Study questions on an antibody Fv against a bacterial DUF7668 domain-containing protein

Target sequence, a DUF7668 domain-containing protein: MQRPSLDAAEADIIAFARAWVRFAAQHGLDEALGLIDRRDSDPPWSEAFVRAMSDDHFGDCQTCVITDPDAFSDLGVFAYRYNDDSGFAVDHDLAMNHQRSDFTAQFVFSKTPHGYAIYLEDIHVL
Starting antibody, heavy and light variable domains: VH: QVQLQQSGPELEKPGASVKISCKASGYTSKYLLINWVKQSHGKSLEWIGLISIDREITSYNQKFRGKATLTVDKSSSTAYMDLLSLTSEDSAVYFCARGLGGPSELDYWGSGTPVTVSS VL: DIELTQSPAIMSASPGEKVTMTCSASSSVSYIHWYQQKSGTSPKRWIYDTSKLESGVPGRFSGSGSGNSYSLTISSVEAEDDATYYCQQALQAPITFGSGTKVEIK

Folding the sequences together gives this model.
Amino acid sequence: MQRPSLDAAEADIIAFARAWVRFAAQHGLDEALGLIDRRDSDPPWSEAFVRAMSDDHFGDCQTCVITDPDAFSDLGVFAYRYNDDSGFAVDHDLAMNHQRSDFTAQFVFSKTPHGYAIYLEDIHVL
Amino acid sequence: QVQLQQSGPELEKPGASVKISCKASGYTSKYLLINWVKQSHGKSLEWIGLISIDREITSYNQKFRGKATLTVDKSSSTAYMDLLSLTSEDSAVYFCARGLGGPSELDYWGSGTPVTVSS
Amino acid sequence: DIELTQSPAIMSASPGEKVTMTCSASSSVSYIHWYQQKSGTSPKRWIYDTSKLESGVPGRFSGSGSGNSYSLTISSVEAEDDATYYCQQALQAPITFGSGTKVEIK
């Protein structure tokens, strides 16, 4: 997966987030996390961490995984600009366990001299 | 449930600026987005943009870049919209509306702030 | 931008009549929302996700459609249905609304 350049259109930012969610569904979250960056302040993202979060929401979920977003026509994806022009936030709705869910993944795309640093900021229930 | 309280009617002259407010209460999510919508007399609704009180993010309709500026005061949970260089075409009712987790969920609307621009 | 075209712009109906209004999108969308606005008030979300009624919406209302074409139907209008109805898409920024259908009940 190629990261968007600093002069990329907003649509390219959204396309990266979509492609990342698809990759996570196809190859697993741990491999997808290797395609983006991590901060010391981030949650300890892992397959086990997201599964534990999903079990709390769905109950006894034995295979709580992100589902390929292309299987669903109504998953919203929206980009927001930070007020200081430091980058974008992207919200991508998630399907999980082959069904629509109330979970949303939030990404941060932070400008650096070399392109965007990209973080998984949160996965939350709306 | 969220409550959105908008500031009162405004009457201004062409070339002036106006600042209108939308105070949010009863929300618990840091992902609350305040959307702004323009309704001209006899015309459809136009989305201006959105702002988060807690996350300091915005999104603007390109049509309103340079016309509208969205800001927040976190301590009072209040979103603001400044309309610049007013013309008669800016005369409208301006609504704020809640987007919960995204702009697609405009499920609660403020009562609207009428703005009249008259020479 | 995705343009939403509503038809008719204005219609009159007597109590008990069935009314149908349409919303056409300039490109395919997956779903739309409908809003009711009474004179002098703010819009209220009325039907969401094409066909789901908001809490408190009377069962005489229904929504349907897919792709480029959507409709709102009132099976038997009542006096309190006198309002303007707007459709909305929010799959892409900017969020866009239809021009509205004003329903006048005689």

Everything said here about binding comes from computer prediction, structures included; nothing has been measured at the bench. Residues are numbered sequentially along each chain.

The site on the target combines strands and loops. Its strands present aromatic residues (Phe78, Tyr80, Tyr82) close to acidic ones (Asp91, Asp93, Glu121, Asp122), while the loops add Ser73, Asp74, Arg100 and Asp102. In the starting model, heavy Leu33, Leu50 and Ile57 lie against target Tyr80, heavy Arg55 forms a salt bridge with target Asp91, and heavy Tyr31 hydrogen-bonds to target Asp122. Heavy Pro103 and light Ala93 both pack on target Phe78, and light Ser30 and Tyr31 cover the loop at target Ser73 and Asp74. Each candidate below is compared with the parent, meaning the best design so far.

1. Problem: If heavy Pro103Arg went into the binder, would the complex with the target be more or less stable? Solution: More stable, by prediction, so the heavy Pro103Arg candidate becomes the parent. Proline 103 packs on target Phe78. The arginine gives up that contact and hydrogen-bonds to the backbone of target Asp74, although it also sits near the like-charged target Arg100. Elsewhere, heavy Arg55 gains a hydrogen bond to target Gln106. A likely reason is that arginine's long, polar side chain can form hydrogen bonds that proline's cannot.

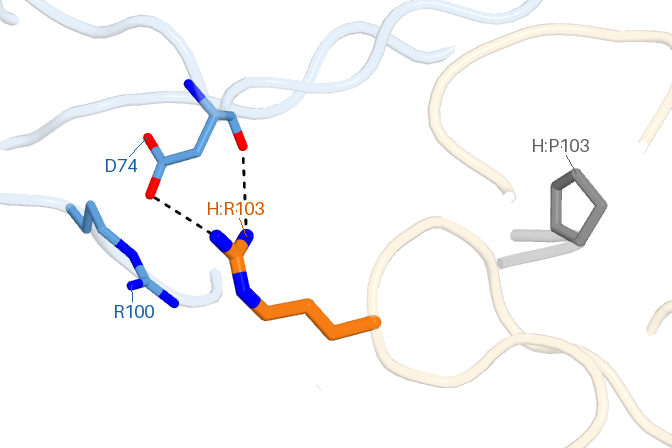
Heavy Pro103Arg beside target Asp74 and Arg100, with the old binder laid onto the new pose; the old side chain is gray, the new one orange and the target blue. Only one of the repeated predictions is pictured each time, with dashes for its possible hydrogen bonds; the text follows the consensus of the predictions, so the two can differ.

2. Problem: Is binding to the target enhanced by the heavy Ile57Tyr variant? Solution: Yes, enhanced in the model, and the mutation is carried forward. Isoleucine 57 packs on target Tyr80, Arg81 and Tyr82. Tyrosine keeps the two aromatic neighbours, adds target Ala89 and hydrogen-bonds to target Gln106. Heavy Arg55 also trades its salt bridge with target Asp91 for one with target Glu121. Tyrosine probably suits this spot because it pairs an aromatic ring with a polar hydroxyl, whereas isoleucine offers only grease.

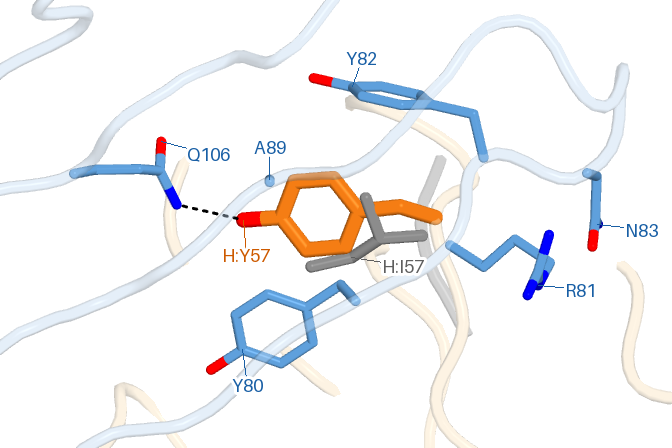
Heavy Ile57Tyr with target Tyr80, Arg81, Tyr82, Asn83, Ala89 and Gln106.

3. Problem: Could you kindly advise me whether heavy Ser59Thr + light Val29Ser + light Ala93Gly weakens or strengthens the grip of this binder on the target? Solution: It weakens it greatly, according to the prediction, and the parent stays. Threonine 59 actually gains contacts, a hydrogen bond to the backbone of target Ala79 and packing on target Tyr80. On the light chain, however, glycine 93 nearly loses touch with target Phe78, and Ser30 drops its hydrogen bond to the backbone of target Asp74. Residue 29 makes only slight contact before and after. Glycine's missing side chain may contribute, but the three mutations cannot be separated.

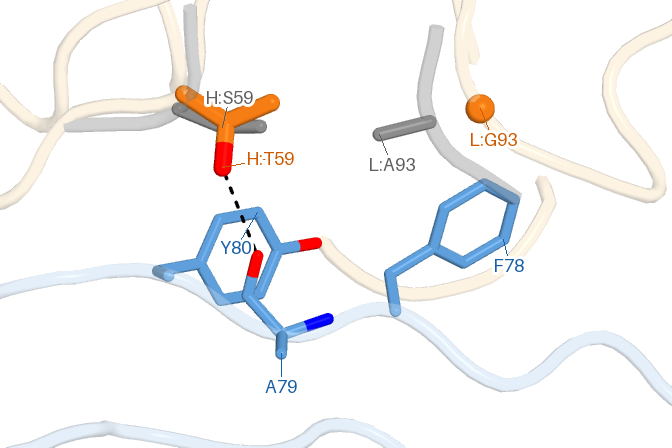
Heavy Ser59Thr and light Ala93Gly with target Phe78, Ala79 and Tyr80.

4. Problem: Does light Ser30Glu favour binding or disfavour it? Solution: It disfavours it, with a large predicted loss, so serine is kept. In the parent, light Ser30 packs on target Asp74 and hydrogen-bonds to its backbone. With glutamate the model finds no arrangement it can trust, so there are no new contacts to read. One plausible reason is charge: glutamate brings a second negative group, and a bulkier one than serine, up to target Asp74.

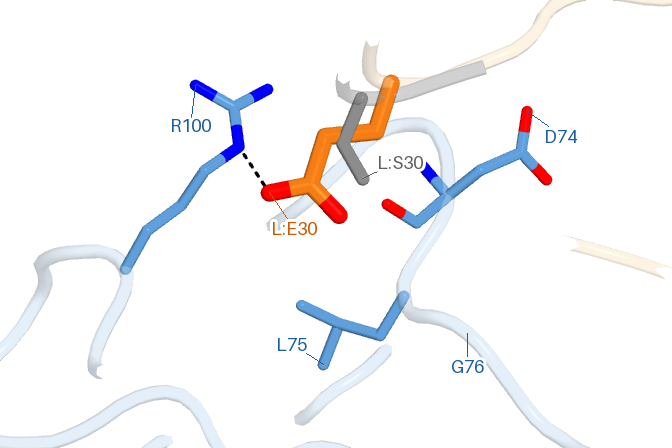
Light Ser30Glu with target Asp74, Leu75, Gly76 and Arg100.

5. Problem: So if I introduce heavy Ser59Thr + light Ser28Thr + light Leu91Asp, does binding go down? Solution: Yes, it is predicted to drop sharply, and the parent is unchanged. Before the change, heavy Ser59 only grazes target Phe78, Ala79 and Tyr80, and light Ser28 has no lasting contact. Light Leu91 does more, packing on target Gly76 and pairing backbone to backbone with target Val77. The candidate yields no reliable pose. Placing a charged aspartate where a greasy leucine packed may be the costly step, but nothing here isolates it.

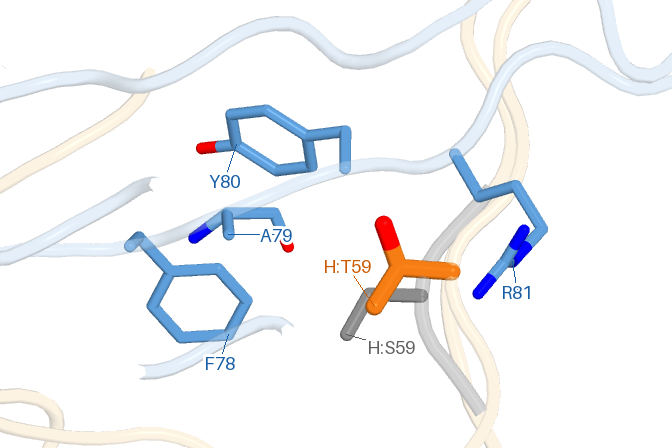
Heavy Ser59Thr, laid onto the earlier design's pose, with target Phe78, Ala79, Tyr80 and Arg81.

6. Problem: Can you tell me whether heavy Gly102Arg + light Leu91Lys improves or worsens binding to the target? Solution: It improves it, in the model's estimate, and both mutations enter the parent. Heavy Gly102 had only grazed target Leu126; arginine there packs on target Asp93 and Thr104 and forms a salt bridge with Asp93. Light Lys91 keeps the backbone pairing with target Val77, packs on target Asp74 and Leu75, and hydrogen-bonds to the backbone of target Ser73. Positive charge near acidic target residues is a reasonable explanation, though the two mutations share the credit.

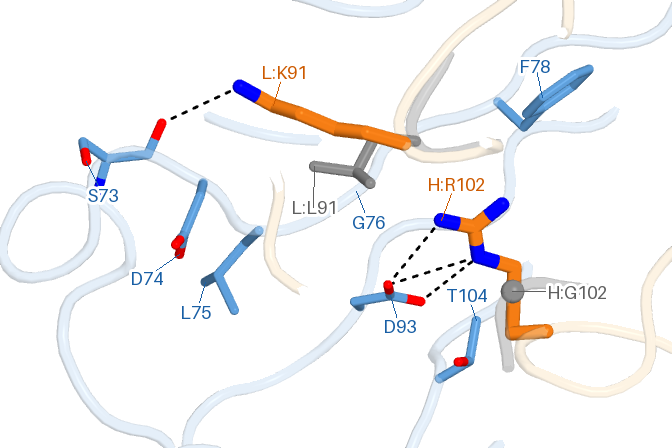
Light Leu91Lys and heavy Gly102Arg with target Ser73, Asp74, Leu75, Gly76, Phe78, Asp93 and Thr104.

7. Problem: If light Gln92Ile went into the binder, would the complex with the target be more or less stable? Solution: Far less stable, by prediction, so glutamine remains. The local picture hardly changes, since both side chains only skim target Val77 and Phe78. Elsewhere, heavy Lys30 gains a salt bridge with target Asp122, while heavy Arg102 stops packing on target Asp93 and light Ser28 loses a hydrogen bond to target Asp74. These mixed shifts do not account for so large a fall.

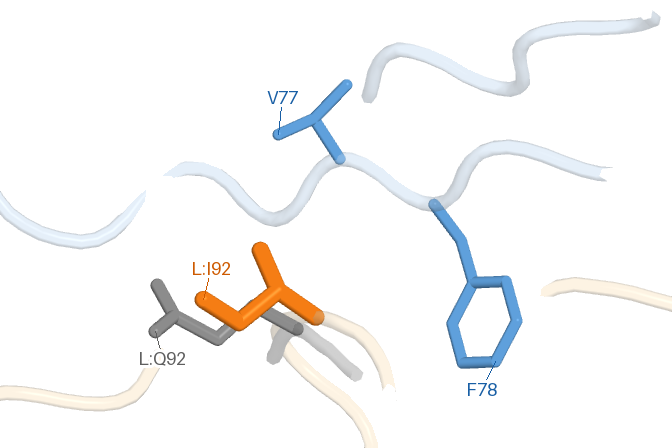
Light Gln92Ile with target Val77 and Phe78.

8. Problem: Is binding to the target enhanced by the heavy Leu33Phe variant? Solution: No, markedly diminished in the prediction, and the parent keeps leucine. Leucine 33 makes only light contact with target Tyr80 here, while phenylalanine packs on it properly. Heavy Lys30 and Arg102 also pick up polar contacts, and the one listed loss is light Ser28's hydrogen bond to target Asp74. On contacts alone the candidate looks healthy, so its poor showing goes unexplained.

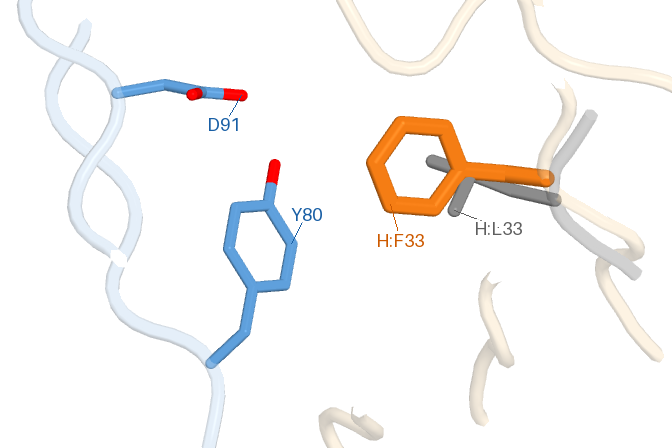
Heavy Leu33Phe with target Tyr80 and Asp91.

9. Problem: Could you kindly advise me whether heavy Ser104Arg + light Ser30Asp + light Ile95Val weakens or strengthens the grip of this binder on the target? Solution: Neither; the predicted grip is essentially unchanged, and the parent stands. Heavy Arg104 packs on target Phe78, hydrogen-bonds to target Tyr80 and forms a salt bridge with target Asp91, where serine did almost nothing. Light Asp30 packs on target Ser73 and Asp74, but light Val95 loses the packing on target Phe78 that isoleucine had. The whole pose also shifts. Gains and losses may simply offset each other.

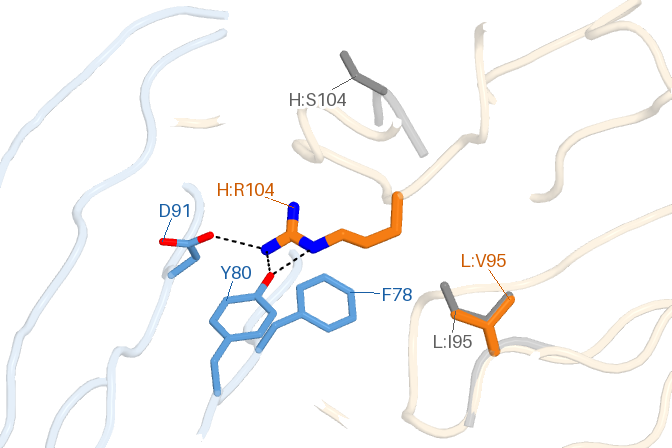
Heavy Ser104Arg and light Ile95Val with target Phe78, Tyr80 and Asp91, the old binder laid onto the new pose.

10. Problem: Does heavy Tyr57Leu favour binding or disfavour it? Solution: It strongly disfavours it, the model suggests, so tyrosine stays. Heavy Tyr57 packs on target Tyr80, Tyr82 and Ala89 and hydrogen-bonds to target Gln106. The leucine candidate gives no dependable pose, so its contacts cannot be compared. Leucine has neither an aromatic ring nor a polar group, which probably explains much of the loss.

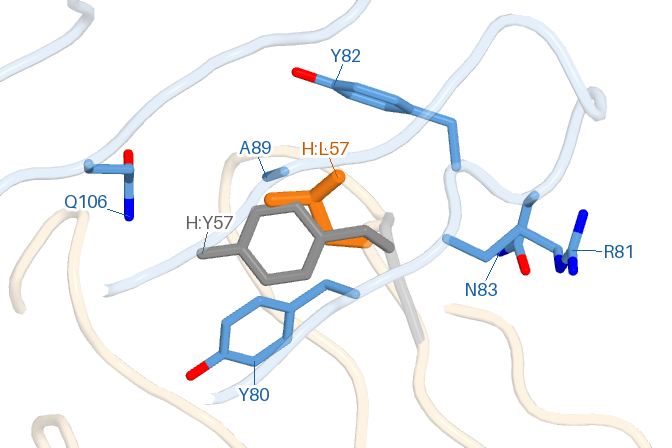
Heavy Tyr57Leu with target Tyr80, Arg81, Tyr82, Asn83, Ala89 and Gln106.

11. Problem: So if I introduce heavy Tyr31Arg + heavy Tyr57Ile + light Gln92Ser, does binding go down? Solution: Yes, a steep drop is predicted, and none of the three is kept. The parent's heavy Tyr31 hydrogen-bonds to target Asp122 and packs on target His124, its Tyr57 engages target Tyr80, Tyr82, Ala89 and Gln106, and light Gln92 merely skims target Val77 and Phe78. No trustworthy pose emerges for the candidate. Losing tyrosine's ring and hydroxyl at 57 is a likely contributor, but the shares of the other two are unknown.

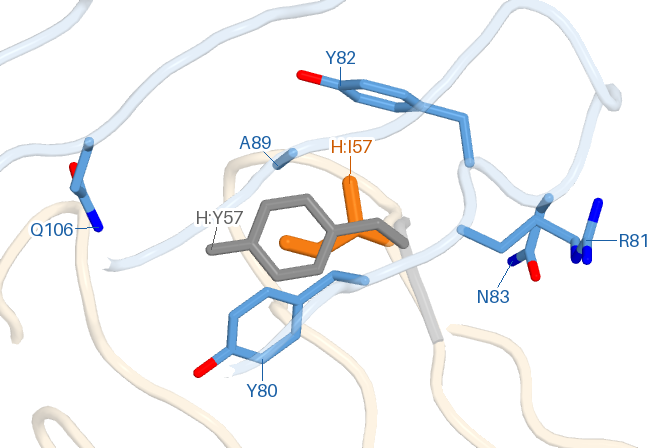
Heavy Tyr57Ile with target Tyr80, Arg81, Tyr82, Asn83, Ala89 and Gln106.

12. Problem: Can you tell me whether heavy Asp54Glu + heavy Thr58Ser + heavy Glu105Gly improves or worsens binding to the target? Solution: It improves it, by computation, and all three mutations join the parent. Heavy 54 and 105 have no steady target contact before or after. At 58, serine keeps the backbone pairing with target Arg81, while its side chain hydrogen-bonds to target Asn83 instead of the Arg81 backbone. Light Ser30 gains hydrogen bonds to target Asp74 and Arg100, but heavy Arg102 no longer packs on target Asp93 and Thr104. The contacts do not show which mutation matters.

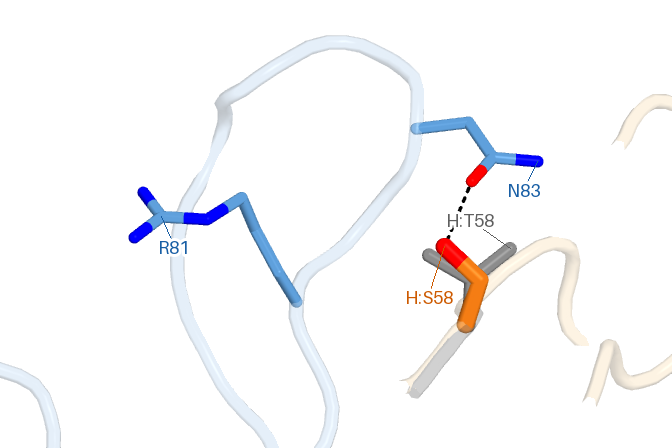
Heavy Thr58Ser with target Arg81 and Asn83.

13. Problem: If heavy Leu33Phe went into the binder, would the complex with the target be more or less stable? Solution: About equally stable, as modelled, so the parent keeps leucine. This mutation was tried before, on an earlier parent, with a much poorer forecast. Here both leucine and phenylalanine pack on target Tyr80, and the only listed loss is light Ser30's hydrogen bond to target Arg100. The effect evidently depends on the surrounding design, in a way the contacts do not explain.

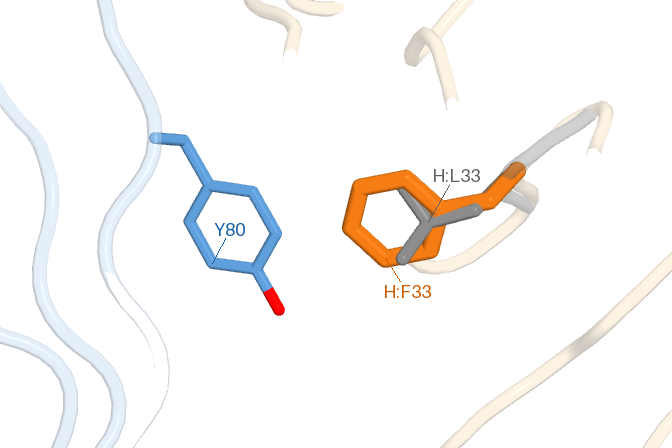
Heavy Leu33Phe with target Tyr80.

14. Problem: Is binding to the target enhanced by the heavy Tyr31Phe + heavy Ser52Asn + heavy Gly101Asp variant? Solution: Yes, enhanced according to the prediction, and the trio is carried forward. Phenylalanine 31 gives up tyrosine's hydrogen bond to target Asp122 but still packs on that residue and on target His124. Heavy Asp101, replacing a glycine that only grazed target Leu126, packs on Leu126 and hydrogen-bonds to His124. Heavy 52 has no steady contact either way. The new polar side chain at 101 may help, but it was not tested alone.

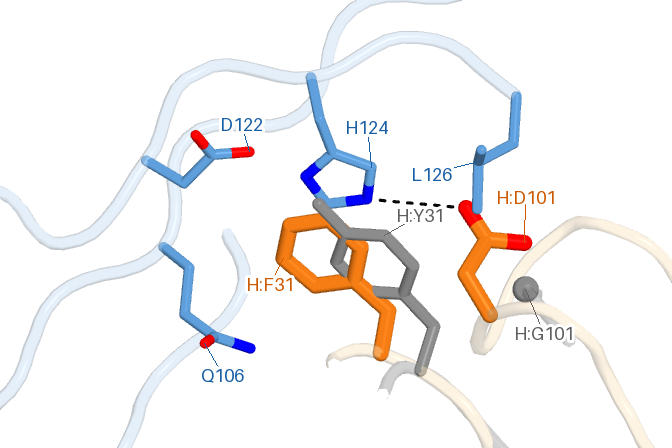
Heavy Tyr31Phe and heavy Gly101Asp with target Gln106, Asp122, His124 and Leu126.

15. Problem: Could you kindly advise me whether heavy Tyr57Trp + light Lys91Met + light Ala93Ile weakens or strengthens the grip of this binder on the target? Solution: It weakens it severely in the model, and the parent is retained. There, heavy Tyr57 holds target Tyr80, Tyr82, Ala89 and Gln106, light Lys91 packs on target Asp74, Leu75 and Gly76, and light Ala93 packs on target Phe78. The candidate has no pose worth interpreting. Replacing lysine with uncharged methionine removes a positive charge beside target Asp74, a possible factor among three untested separately.

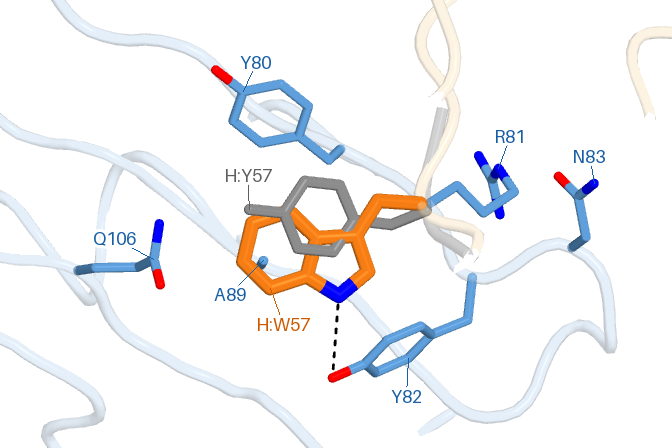
Heavy Tyr57Trp with target Tyr80, Arg81, Tyr82, Asn83, Ala89 and Gln106.

16. Problem: Does heavy Arg103Pro + light Ser30Asp + light Ile95Val favour binding or disfavour it? Solution: It disfavours it, by a plain predicted margin, so the parent holds. Heavy Arg103 now forms a salt bridge with target Asp93 and hydrogen bonds to target Thr104 and the backbone of target Ser101, Asp102 and Phe103. Proline merely skims target Arg100. Light Asp30 sits close to like-charged target Asp74, and light Val95 loses target Phe78. Loss of arginine's charge and hydrogen bonds is the likeliest reason, though the other two may add to it.

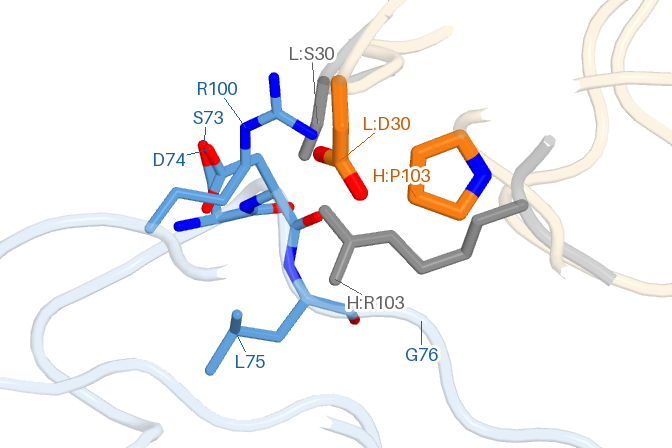
Heavy Arg103Pro and light Ser30Asp with target Ser73, Asp74, Leu75, Gly76 and Arg100, the old binder laid onto the new pose.

17. Problem: So if I introduce light Ala90Gly, does binding go down? Solution: No, it is expected to hold steady, and the parent keeps alanine. Both residues only brush target Phe78. Heavy Arg103 loses its hydrogen bond to target Thr104, and light Ser28 stops packing on target Asp74. Removing one small methyl group at the edge of the contact probably matters little.

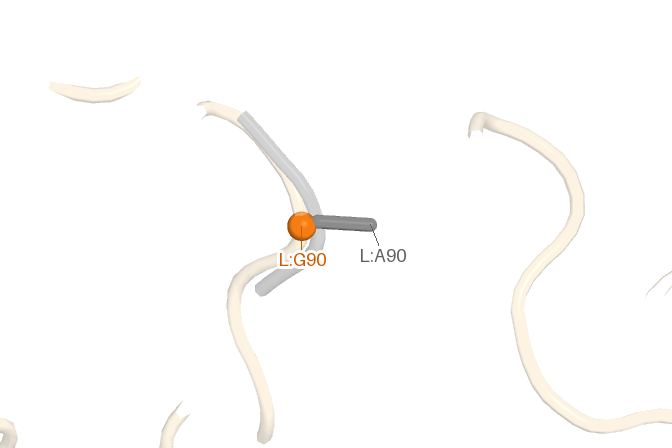
Light Ala90Gly, with no target residue close enough to be drawn.

The overall best is therefore the parent from Problem 14, predicted to bind far better than the starting antibody.

Final design, heavy and light variable domains: VH: QVQLQQSGPELEKPGASVKISCKASGYTSKFLLINWVKQSHGKSLEWIGLINIEREYSSYNQKFRGKATLTVDKSSSTAYMDLLSLTSEDSAVYFCARGLDRRSGLDYWGSGTPVTVSS VL: DIELTQSPAIMSASPGEKVTMTCSASSSVSYIHWYQQKSGTSPKRWIYDTSKLESGVPGRFSGSGSGNSYSLTISSVEAEDDATYYCQQAKQAPITFGSGTKVEIK

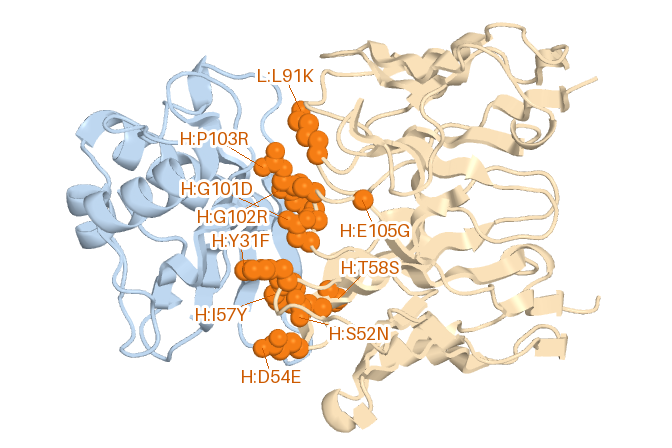
The whole final complex, with the target pale blue, the binder pale orange and the side chains that differ from the start shown as orange spheres.

What does this target want from a binder? The predictions favor tyrosine at heavy 57, where an aromatic ring meets target Tyr80 and Tyr82 and a polar group reaches Gln106; isoleucine and leucine fare worse, and tryptophan appears only in a failing combination. They favor arginine at heavy 103, and probably at heavy 102, facing the target's acidic patch, with heavy Arg55 bridging to Glu121. Lysine at light 91 suits the Asp74 loop, though it arrived together with Arg102. Phenylalanine at heavy 31 and aspartate at heavy 101 look favorable near His124, but only as part of a group.

At light 30, small, polar serine is the safest choice: glutamate is predicted to be costly, and aspartate gives mixed results in combinations. Glutamine at light 92 is best left alone, for reasons the contacts do not reveal. Alanine at light 93 and isoleucine at light 95 supply modest packing on Phe78, and no replacement tried there brought a gain. Light 90 tolerates glycine, while heavy 33 depends on context. Above all, the predictions advise against placing extra negative charge beside Asp74 or stripping the ring and hydroxyl from heavy 57.